Editing an antibody Fv against the RCK C-terminal domain of YE1478

The binder covers a surface of strands and neighbouring loops, where exposed isoleucine and phenylalanine side chains lie among polar and charged groups. It belongs to the RCK C-terminal domain of the putative transport protein YE1478 from Yersinia enterocolitica. All structures and binding effects described here are computed, not measured.

Target sequence: KEVFDRDLLDMRIVTEEIVVKNSNAVGKRLSHLKLTDHGCFLNRVIRSQIEMPIDDNVVLNKGDVLQVSGDARRVKSVAEKIGF

Starting Fv: VH: EVQLVQSGAEVKKPGESLKISCKGSGYTFTHYWIGWVRQMPGKGLEWMGIIRIGLSEIRYSPSFQGQVTISADKSITTAYLQWSSLKASDTAMYYCARYTTSSKLTGVDLWGQGTLVTVSS VL: DIVMTQTPLSSPVTLGQPASISCRSSQSFSPPSVLTFLSWLQQRPGQPPRLLIYELSKRASGVPDRFSGSGAGTDFTLKISRVEAEDVGVYYCMQSVLMPWTFGGGTKVEIK

A model of the two together, with the target as the first chain:
Amino acid sequence: KEVFDRDLLDMRIVTEEIVVKNSNAVGKRLSHLKLTDHGCFLNRVIRSQIEMPIDDNVVLNKGDVLQVSGDARRVKSVAEKIGF
Amino acid sequence: EVQLVQSGAEVKKPGESLKISCKGSGYTFTHYWIGWVRQMPGKGLEWMGIIRIGLSEIRYSPSFQGQVTISADKSITTAYLQWSSLKASDTAMYYCARYTTSSKLTGVDLWGQGTLVTVSS
Amino acid sequence: DIVMTQTPLSSPVTLGQPASISCRSSQSFSPPSVLTFLSWLQQRPGQPPRLLIYELSKRASGVPDRFSGSGAGTDFTLKISRVEAEDVGVYYCMQSVLMPWTFGGGTKVEIK
């Protein structure tokens, strides 16, 4: 039996990869994203298949991939702001 | 050698302040978190809080928010845990630990030796 | 906060026999496509903790292959296939998916 329930989705903890495309994120320092304030946790930044260090000297490029953890609703919200 | 070296044991009275240290060496300090873990006598491990060195982001576990201050000095690769006014209930072993989510390893892969803090009249 | 509940509290084991430690989370770790940040730590008497298992099932450097981790959803297990004298200590599960990070309450492994 397949069950799709909004409450079950809101309780799920996910890790997703988000491609940086949005002009609000491109060209900004990693600290600008403030993912922890949005209830999310930045695990990795990948640029051209190379894992980048996570520090404030890193400026986001279009096409960077952010691996982000959090509850599904919060991660989806972050993905919409960073990607599209 | 890759290590975390903590400051030595402390014997204090209630109401005194204290700042203990955790020096990281042999690795790039700004690429990791440092977290502080309390172990009360005979009890388990509790996260007190973490600092993501590279982003200068600090998060406290709720029961420790407002009770301690976590900080770091990047120039000497040292993290700190600080109390403004110690209580007898602060008597415990305190560990610092390094955390990473690198694709090569995720977790707390390096632990300091611990700093025993004893608070008594 | 994600609560991590370990059972048993104490696990006396005959030398050379298996031990199994359970960790249960208060929330499911149901990633659509990515890894579970669940770790197991060992604390030998008088020593700081050390990492045994990361990402659910991967052994840290220097950890013998008699240690294995598994699980899904809310239920996670650490197994020691043949307990040795050096395995005496307390074992903790830990989640690092959501802040605040949390430990299980610990399981003491001892030789009977």

The prefixes H: and L: mark the binder's heavy and light chains, and unprefixed residues are the target's. Numbering is sequential along each chain. At the start, CDR-H3 meets Asn43, Arg44 and Glu51, CDR-H2 reaches Thr36, Leu42 and the loop around Ile54, and the light chain covers Ile13 to Thr15. Both chains contact Phe41. Each mutant is built on and compared with the current lead, initially this Fv.

1. With valine in place of H:Thr101, the Fv is predicted to bind far worse. This CDR-H3 threonine rests against Asn43 and hydrogen-bonds to its backbone, while its own backbone bonds to Arg44. Valine has nearly the same shape but no hydroxyl, which suggests that the hydroxyl matters. The mutant cannot be placed reliably on the target, so its contacts are uncertain.

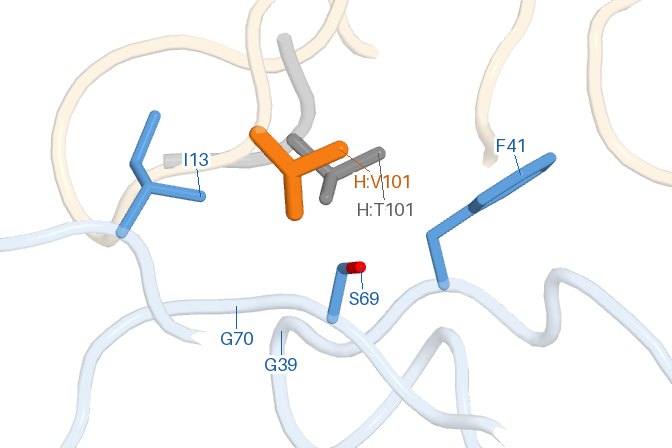
Valine (orange) in place of H:Thr101 (gray), with the old binder laid onto the new pose and target Ile13, Phe41 and Ser69 among the residues in blue. These views use one predicted model apiece and draw its polar contacts as dashes; the text goes by what most predictions agree on, which may be fewer bonds.

2. Serine in place of H:Thr100, asparagine in place of L:Pro31 and arginine in place of L:Pro100 give a mutant that is predicted to bind far better. None of the old residues holds the target steadily, and of the new ones only L:Asn31 grazes it, at Ile13 to Thr15. The pose shifts: L:Val34 meets Ile13, L:Gln27 leaves it, and H:Arg59 leaves Thr36 and Asp37. Removing prolines may let the loops settle differently, but no single edit can be credited. All three pass into the current lead.

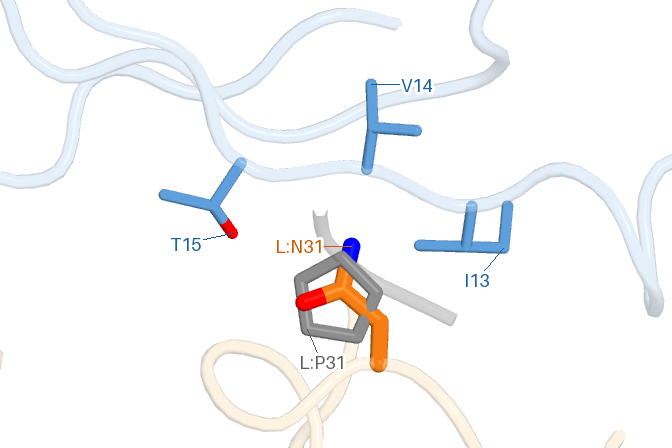
Asparagine in place of L:Pro31, beside Ile13, Val14 and Thr15.

3. Serine in place of H:Lys104 leaves predicted binding about the same, and the current lead stands. Although the position is in CDR-H3, neither residue makes lasting contact with the target, so the lysine's charge appears dispensable.

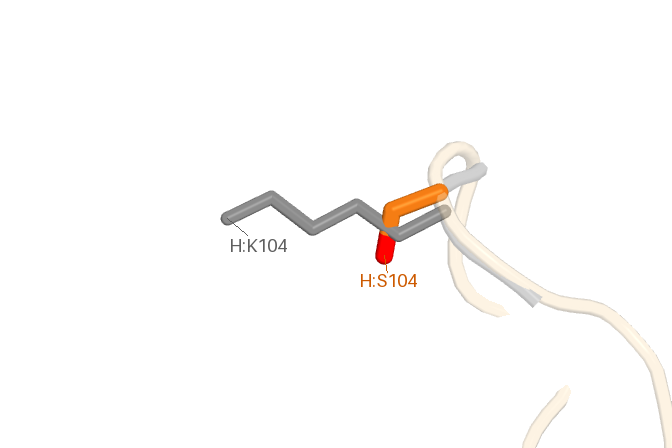
Serine in place of H:Lys104, with no target residue near enough to draw.

4. The mutant with aspartate in place of L:Ser30 is predicted to bind about as well as the current lead and is not kept. Neither side chain engages the target from this CDR-L1 position. New contacts elsewhere, including a hydrogen bond from L:Ser33 to Thr15, bring no evident benefit.

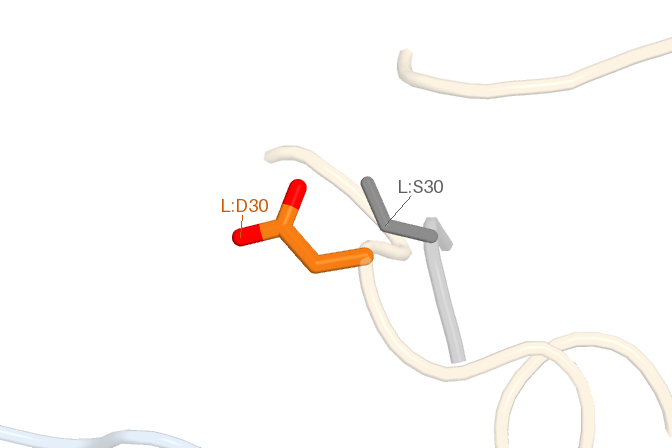
Aspartate in place of L:Ser30, with no target residue close enough to show.

5. Given methionine in place of H:Arg52, arginine in place of L:Ser28 and phenylalanine in place of L:Val34, the Fv is predicted to bind far worse. Methionine still lies against Ile54 but cannot make the arginine's hydrogen bond to the Leu42 backbone. L:Arg28 gains a salt bridge to Asp7, and L:Phe34 covers Val14 as well as Ile13. The lost bond is a plausible cause, though the edits are not separated here.

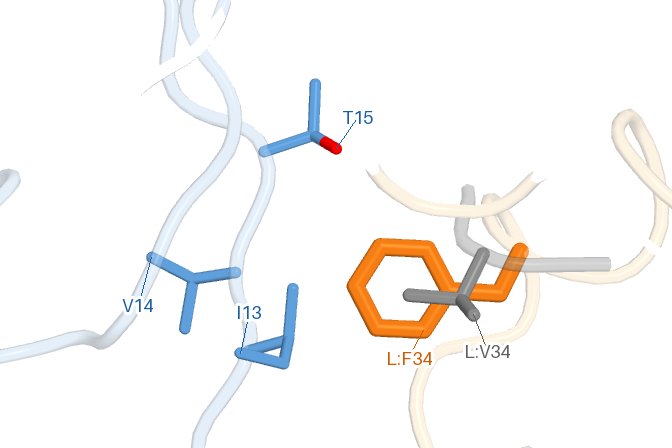
Phenylalanine in place of L:Val34, with Ile13, Val14 and Thr15.

6. Threonine in place of L:Phe37 makes little difference to predicted binding and is not carried forward. The CDR-L1 ring only brushes Thr15, Asn43 and Ser69, and threonine makes no steady contact, so there is probably little packing to lose.

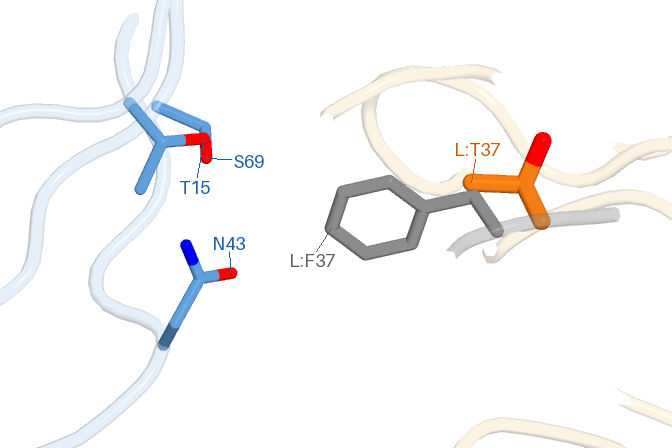
Threonine in place of L:Phe37, with Thr15, Asn43 and Ser69.

7. With histidine in place of L:Phe37, the mutant is predicted to bind worse. Histidine gives up the same faint contacts as threonine, so these do not explain the difference. The cost may be indirect, since the H:Ser102 backbone also loses its hydrogen bond to Arg44.

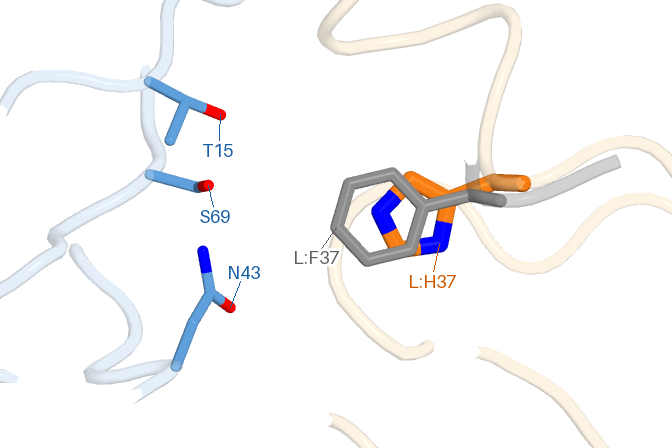
Histidine in place of L:Phe37, with Thr15, Asn43 and Ser69.

8. Tyrosine in place of H:Arg52 yields an Fv that is predicted to bind far worse. Tyrosine stays against Ile54 and bonds to its backbone, but the bond to the Leu42 backbone disappears, as does the packing of H:Thr101 against Asn43. Both losses also accompany methionine, suggesting that arginine's long reach and hydrogen-bond donors help seat the heavy chain.

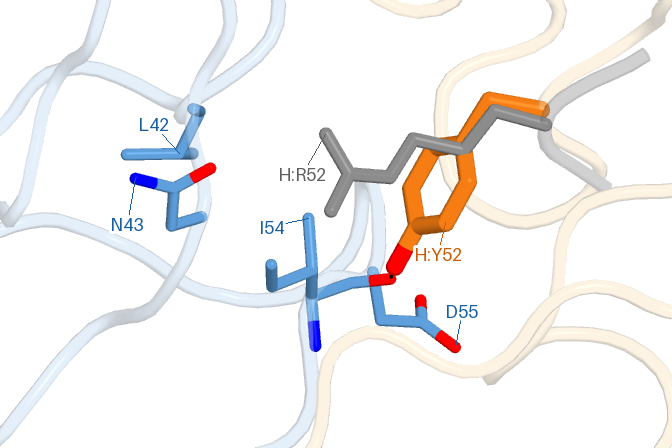
Tyrosine in place of H:Arg52, among Leu42, Asn43, Ile54 and Asp55.

9. Carrying aspartate in place of L:Asn31, the Fv is predicted to bind better and becomes the current lead. Both residues just skim Ile13, Val14 and Thr15. The edit adds negative charge with little change in shape, and the contacts do not explain the gain.

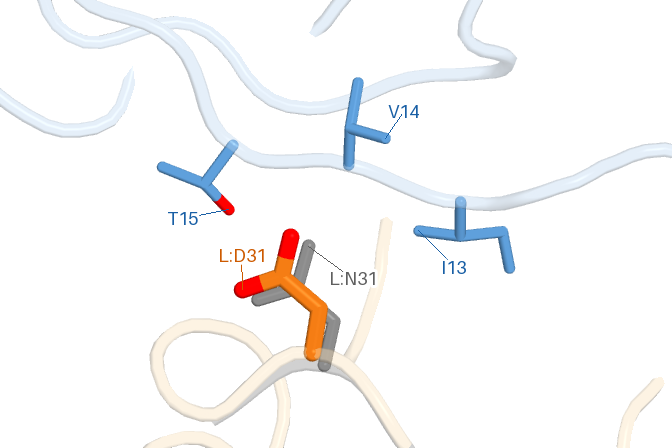
Aspartate in place of L:Asn31, beside Ile13, Val14 and Thr15.

10. The mutant with glycine in place of H:Ser103 is predicted to bind worse. Serine leans on Arg44 and bonds to Glu51 through both backbone and side chain. Glycine retains only the backbone bond, and neighbouring H:Ser102 loses its bond to Arg44. The missing hydroxyl and a more flexible CDR-H3 could both contribute.

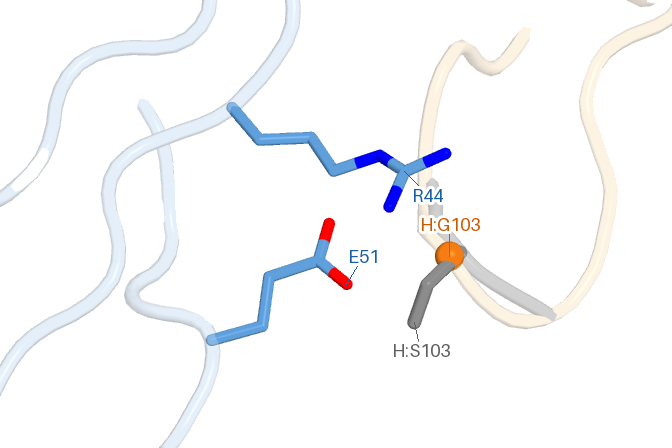
Glycine in place of H:Ser103, with Arg44 and Glu51.

11. Leucine in place of H:Arg59 worsens predicted binding. Either side chain sits against Phe41 from CDR-H2, and the light chain even gains contacts, including a salt bridge from L:Asp31 to Arg12. Nothing in these contacts accounts for the preference for arginine.

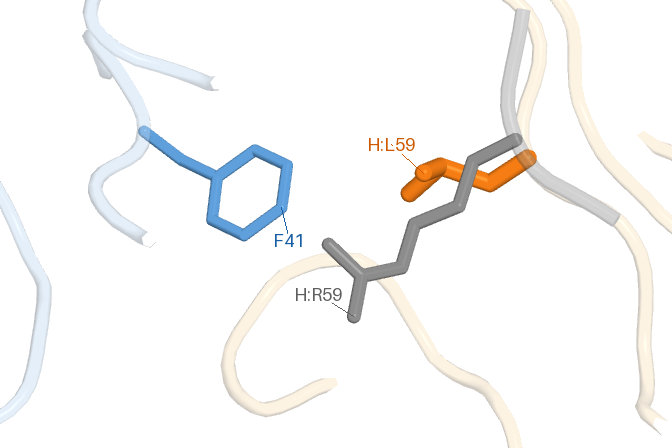
Leucine in place of H:Arg59, next to Phe41.

12. A mutant combining phenylalanine in place of H:Arg52, arginine in place of H:Leu55 and tryptophan in place of H:Ser102 is predicted to bind far worse. The original residues bond to Leu42 and Arg44 and cover Ile54 to Asp56, whereas the mutant has no trustworthy pose to compare. The result fits the earlier replacements of H:Arg52, but any of the edits could contribute.

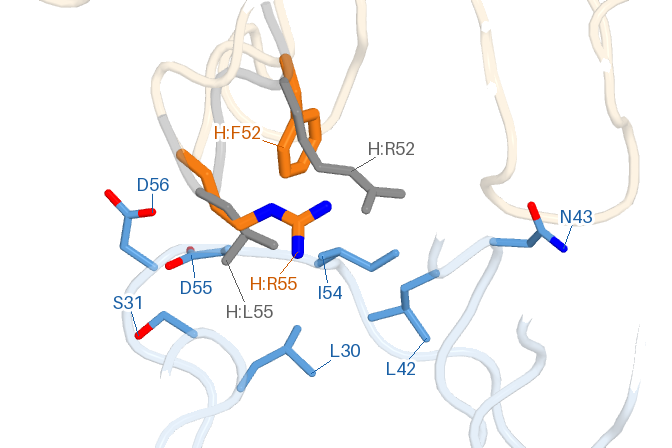
Arginine in place of H:Leu55 and phenylalanine in place of H:Arg52, with target residues including Leu42, Ile54, Asp55 and Asp56.

13. With glutamine in place of H:Trp33, the Fv is predicted to bind better, making it the current lead. This CDR-H1 tryptophan, against Phe41 at the start, by now only grazes Leu42. Glutamine makes no lasting contact, but L:Phe37 settles against Asn43 and L:Leu98 against Gly70. Removing a bulky, little-used ring may let the light chain fit more closely.

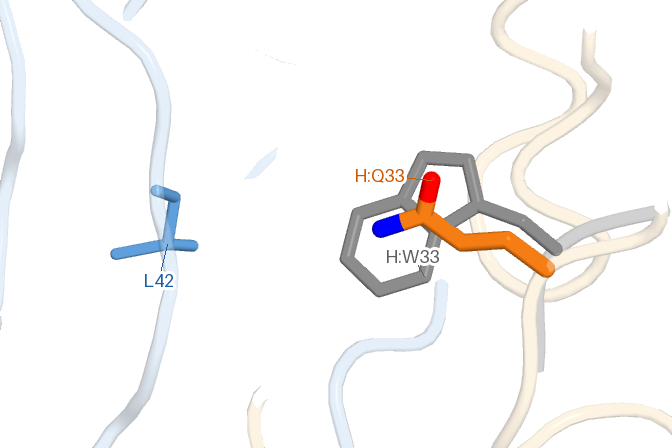
Glutamine in place of H:Trp33, with Leu42.

14. Predicted binding is essentially unchanged by leucine in place of L:Val34, so valine stays. Valine contacts Ile13 and Val14, and leucine only Ile13. With other contacts both gained and lost, either aliphatic side chain seems adequate for this hydrophobic patch.

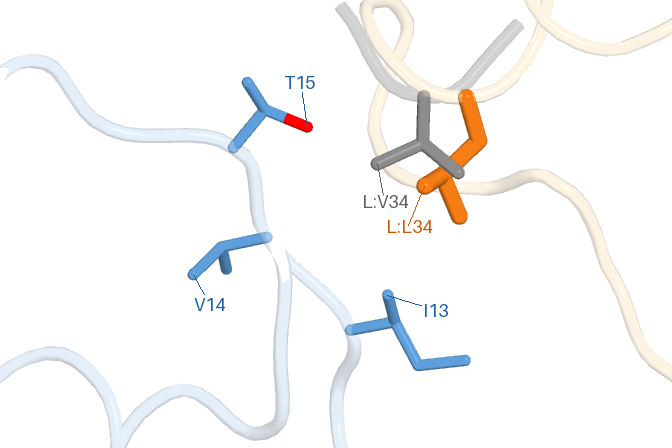
Leucine in place of L:Val34, with Ile13, Val14 and Thr15.

15. Asparagine in place of H:His31, tyrosine in place of L:Ser33 and leucine in place of L:Met99 produce a mutant that is predicted to bind far worse. Asparagine scarcely reaches Pro53, where the histidine ring rests, while the light-chain replacements maintain contact with Thr15 and Phe41 respectively. H:Thr106 also loses its bond to Arg44. Either loss may matter, and the cost cannot be assigned to one edit.

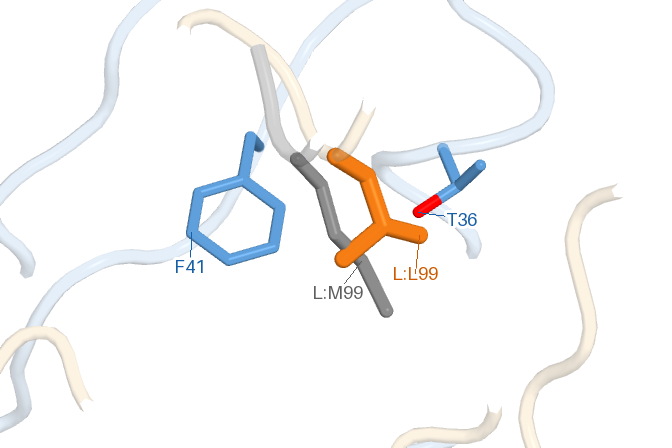
Leucine in place of L:Met99, with Thr36 and Phe41.

16. With threonine in place of L:Phe37, now alongside L:Asp31 and H:Gln33, the Fv is predicted to bind about the same, and the edit is not kept. This time the ring lies against Asn43, a contact that threonine lacks. That packing therefore seems unlikely to explain the gain in mutant 13 by itself.

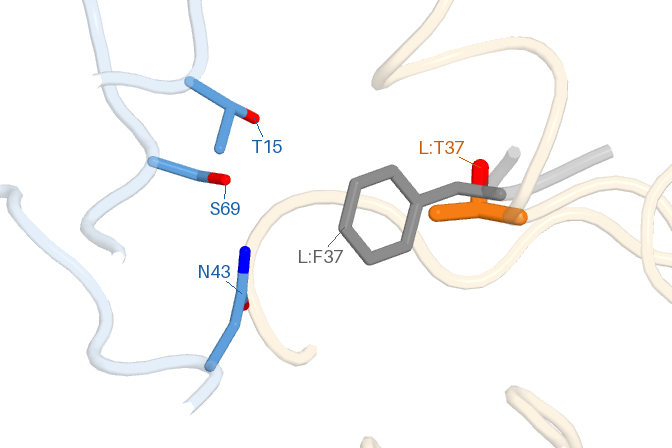
Threonine in place of L:Phe37, shown with Thr15, Asn43 and Ser69.

17. The Fv bearing leucine in place of H:Glu57, valine in place of H:Arg59 and phenylalanine in place of L:Met99 is predicted to bind worse. CDR-H2 trades its bond to Thr36 and its packing against Phe41 for contacts with Lys1 and Glu2. L:Phe99 remains on Phe41, while H:Thr106 lets go of Arg44. Replacing H:Arg59 alone is already unfavorable in mutant 11, so the other edits need not be responsible.

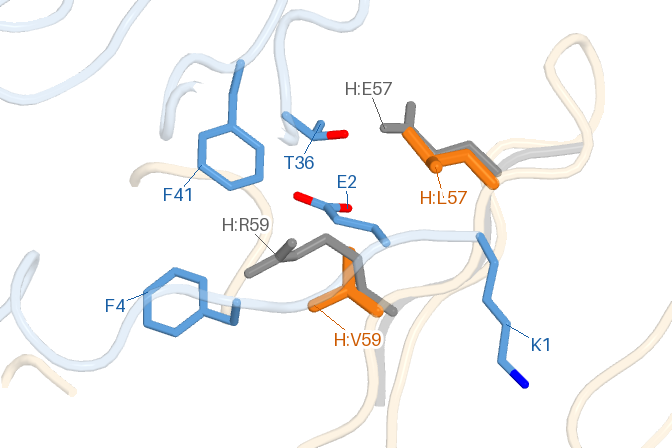
Leucine in place of H:Glu57 and valine in place of H:Arg59, with Lys1, Glu2, Phe4, Thr36 and Phe41.

18. Aspartate in place of H:Ser102 gives a mutant that is predicted to bind worse. The backbone bond to Arg44 is lost, and the new carboxylate sits close to Glu51. An acid might seem a good partner for Arg44, but repulsion from the glutamate probably outweighs any attraction.

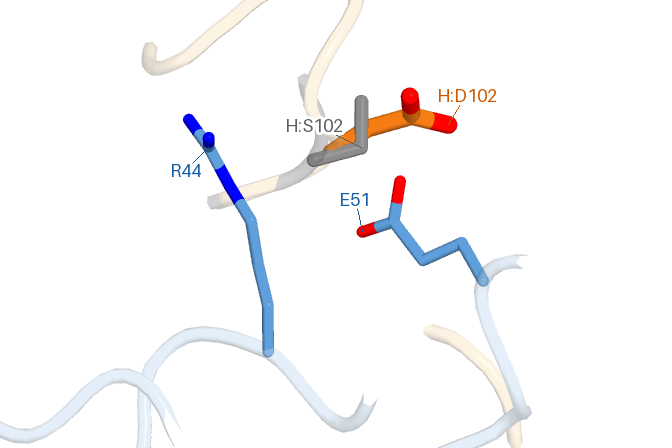
Aspartate in place of H:Ser102, with Arg44 and Glu51.

19. With asparagine in place of H:Glu57, the mutant is predicted to bind much like the current lead, which is retained. Asparagine loses the packing against Thr36 but preserves the hydrogen bond, suggesting that a neutral polar group can serve here.

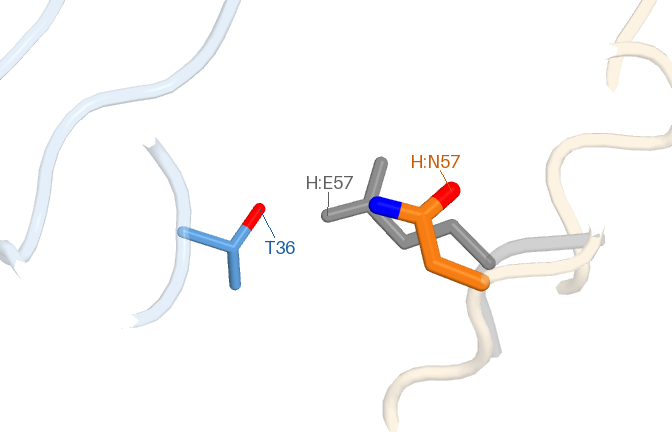
Asparagine in place of H:Glu57, next to Thr36.

The best design overall is mutant 13, which is predicted to bind far better than the starting Fv and has a confidently modelled interface. It carries glutamine in place of H:Trp33, serine in place of H:Thr100, aspartate in place of L:Pro31 and arginine in place of L:Pro100.

Final Fv: VH: EVQLVQSGAEVKKPGESLKISCKGSGYTFTHYQIGWVRQMPGKGLEWMGIIRIGLSEIRYSPSFQGQVTISADKSITTAYLQWSSLKASDTAMYYCARYSTSSKLTGVDLWGQGTLVTVSS VL: DIVMTQTPLSSPVTLGQPASISCRSSQSFSDPSVLTFLSWLQQRPGQPPRLLIYELSKRASGVPDRFSGSGAGTDFTLKISRVEAEDVGVYYCMQSVLMRWTFGGGTKVEIK

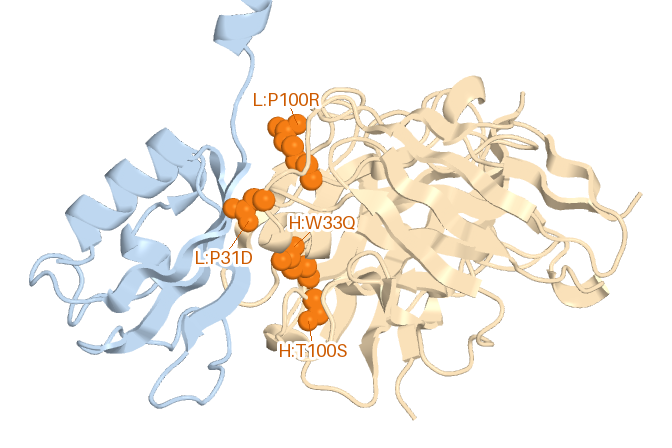
The whole final complex, with the target pale blue, the binder pale orange and the side chains that differ from the start as orange spheres.

Against this target, the predictions favor precise heavy-chain hydrogen bonding around Leu42, Asn43, Arg44 and Glu51. That means the long, basic H:Arg52 and the small hydroxyl-bearing H:Thr101, H:Ser102 and H:Ser103, with H:Thr106 also reaching Arg44. Packing surrounds this polar centre: H:Arg59 and L:Met99 on Phe41, H:His31 on Pro53, H:Leu55 along Ile54 to Asp56, and the aliphatic L:Val34, L:Val97 and L:Leu98 over Ile13. Arginine is preferred to leucine at H:59, while glutamate or asparagine suits H:57.

The predicted gains come from positions with little direct contact, favoring aspartate at L:31 and glutamine over tryptophan at H:33. The changes to avoid are replacing H:Arg52 with a hydrophobic or aromatic residue, removing the hydroxyl at H:101 or H:103, placing an acid beside Glu51, and putting histidine at L:37. In these models, extra contacts at the rim do not make up for disturbing the polar centre.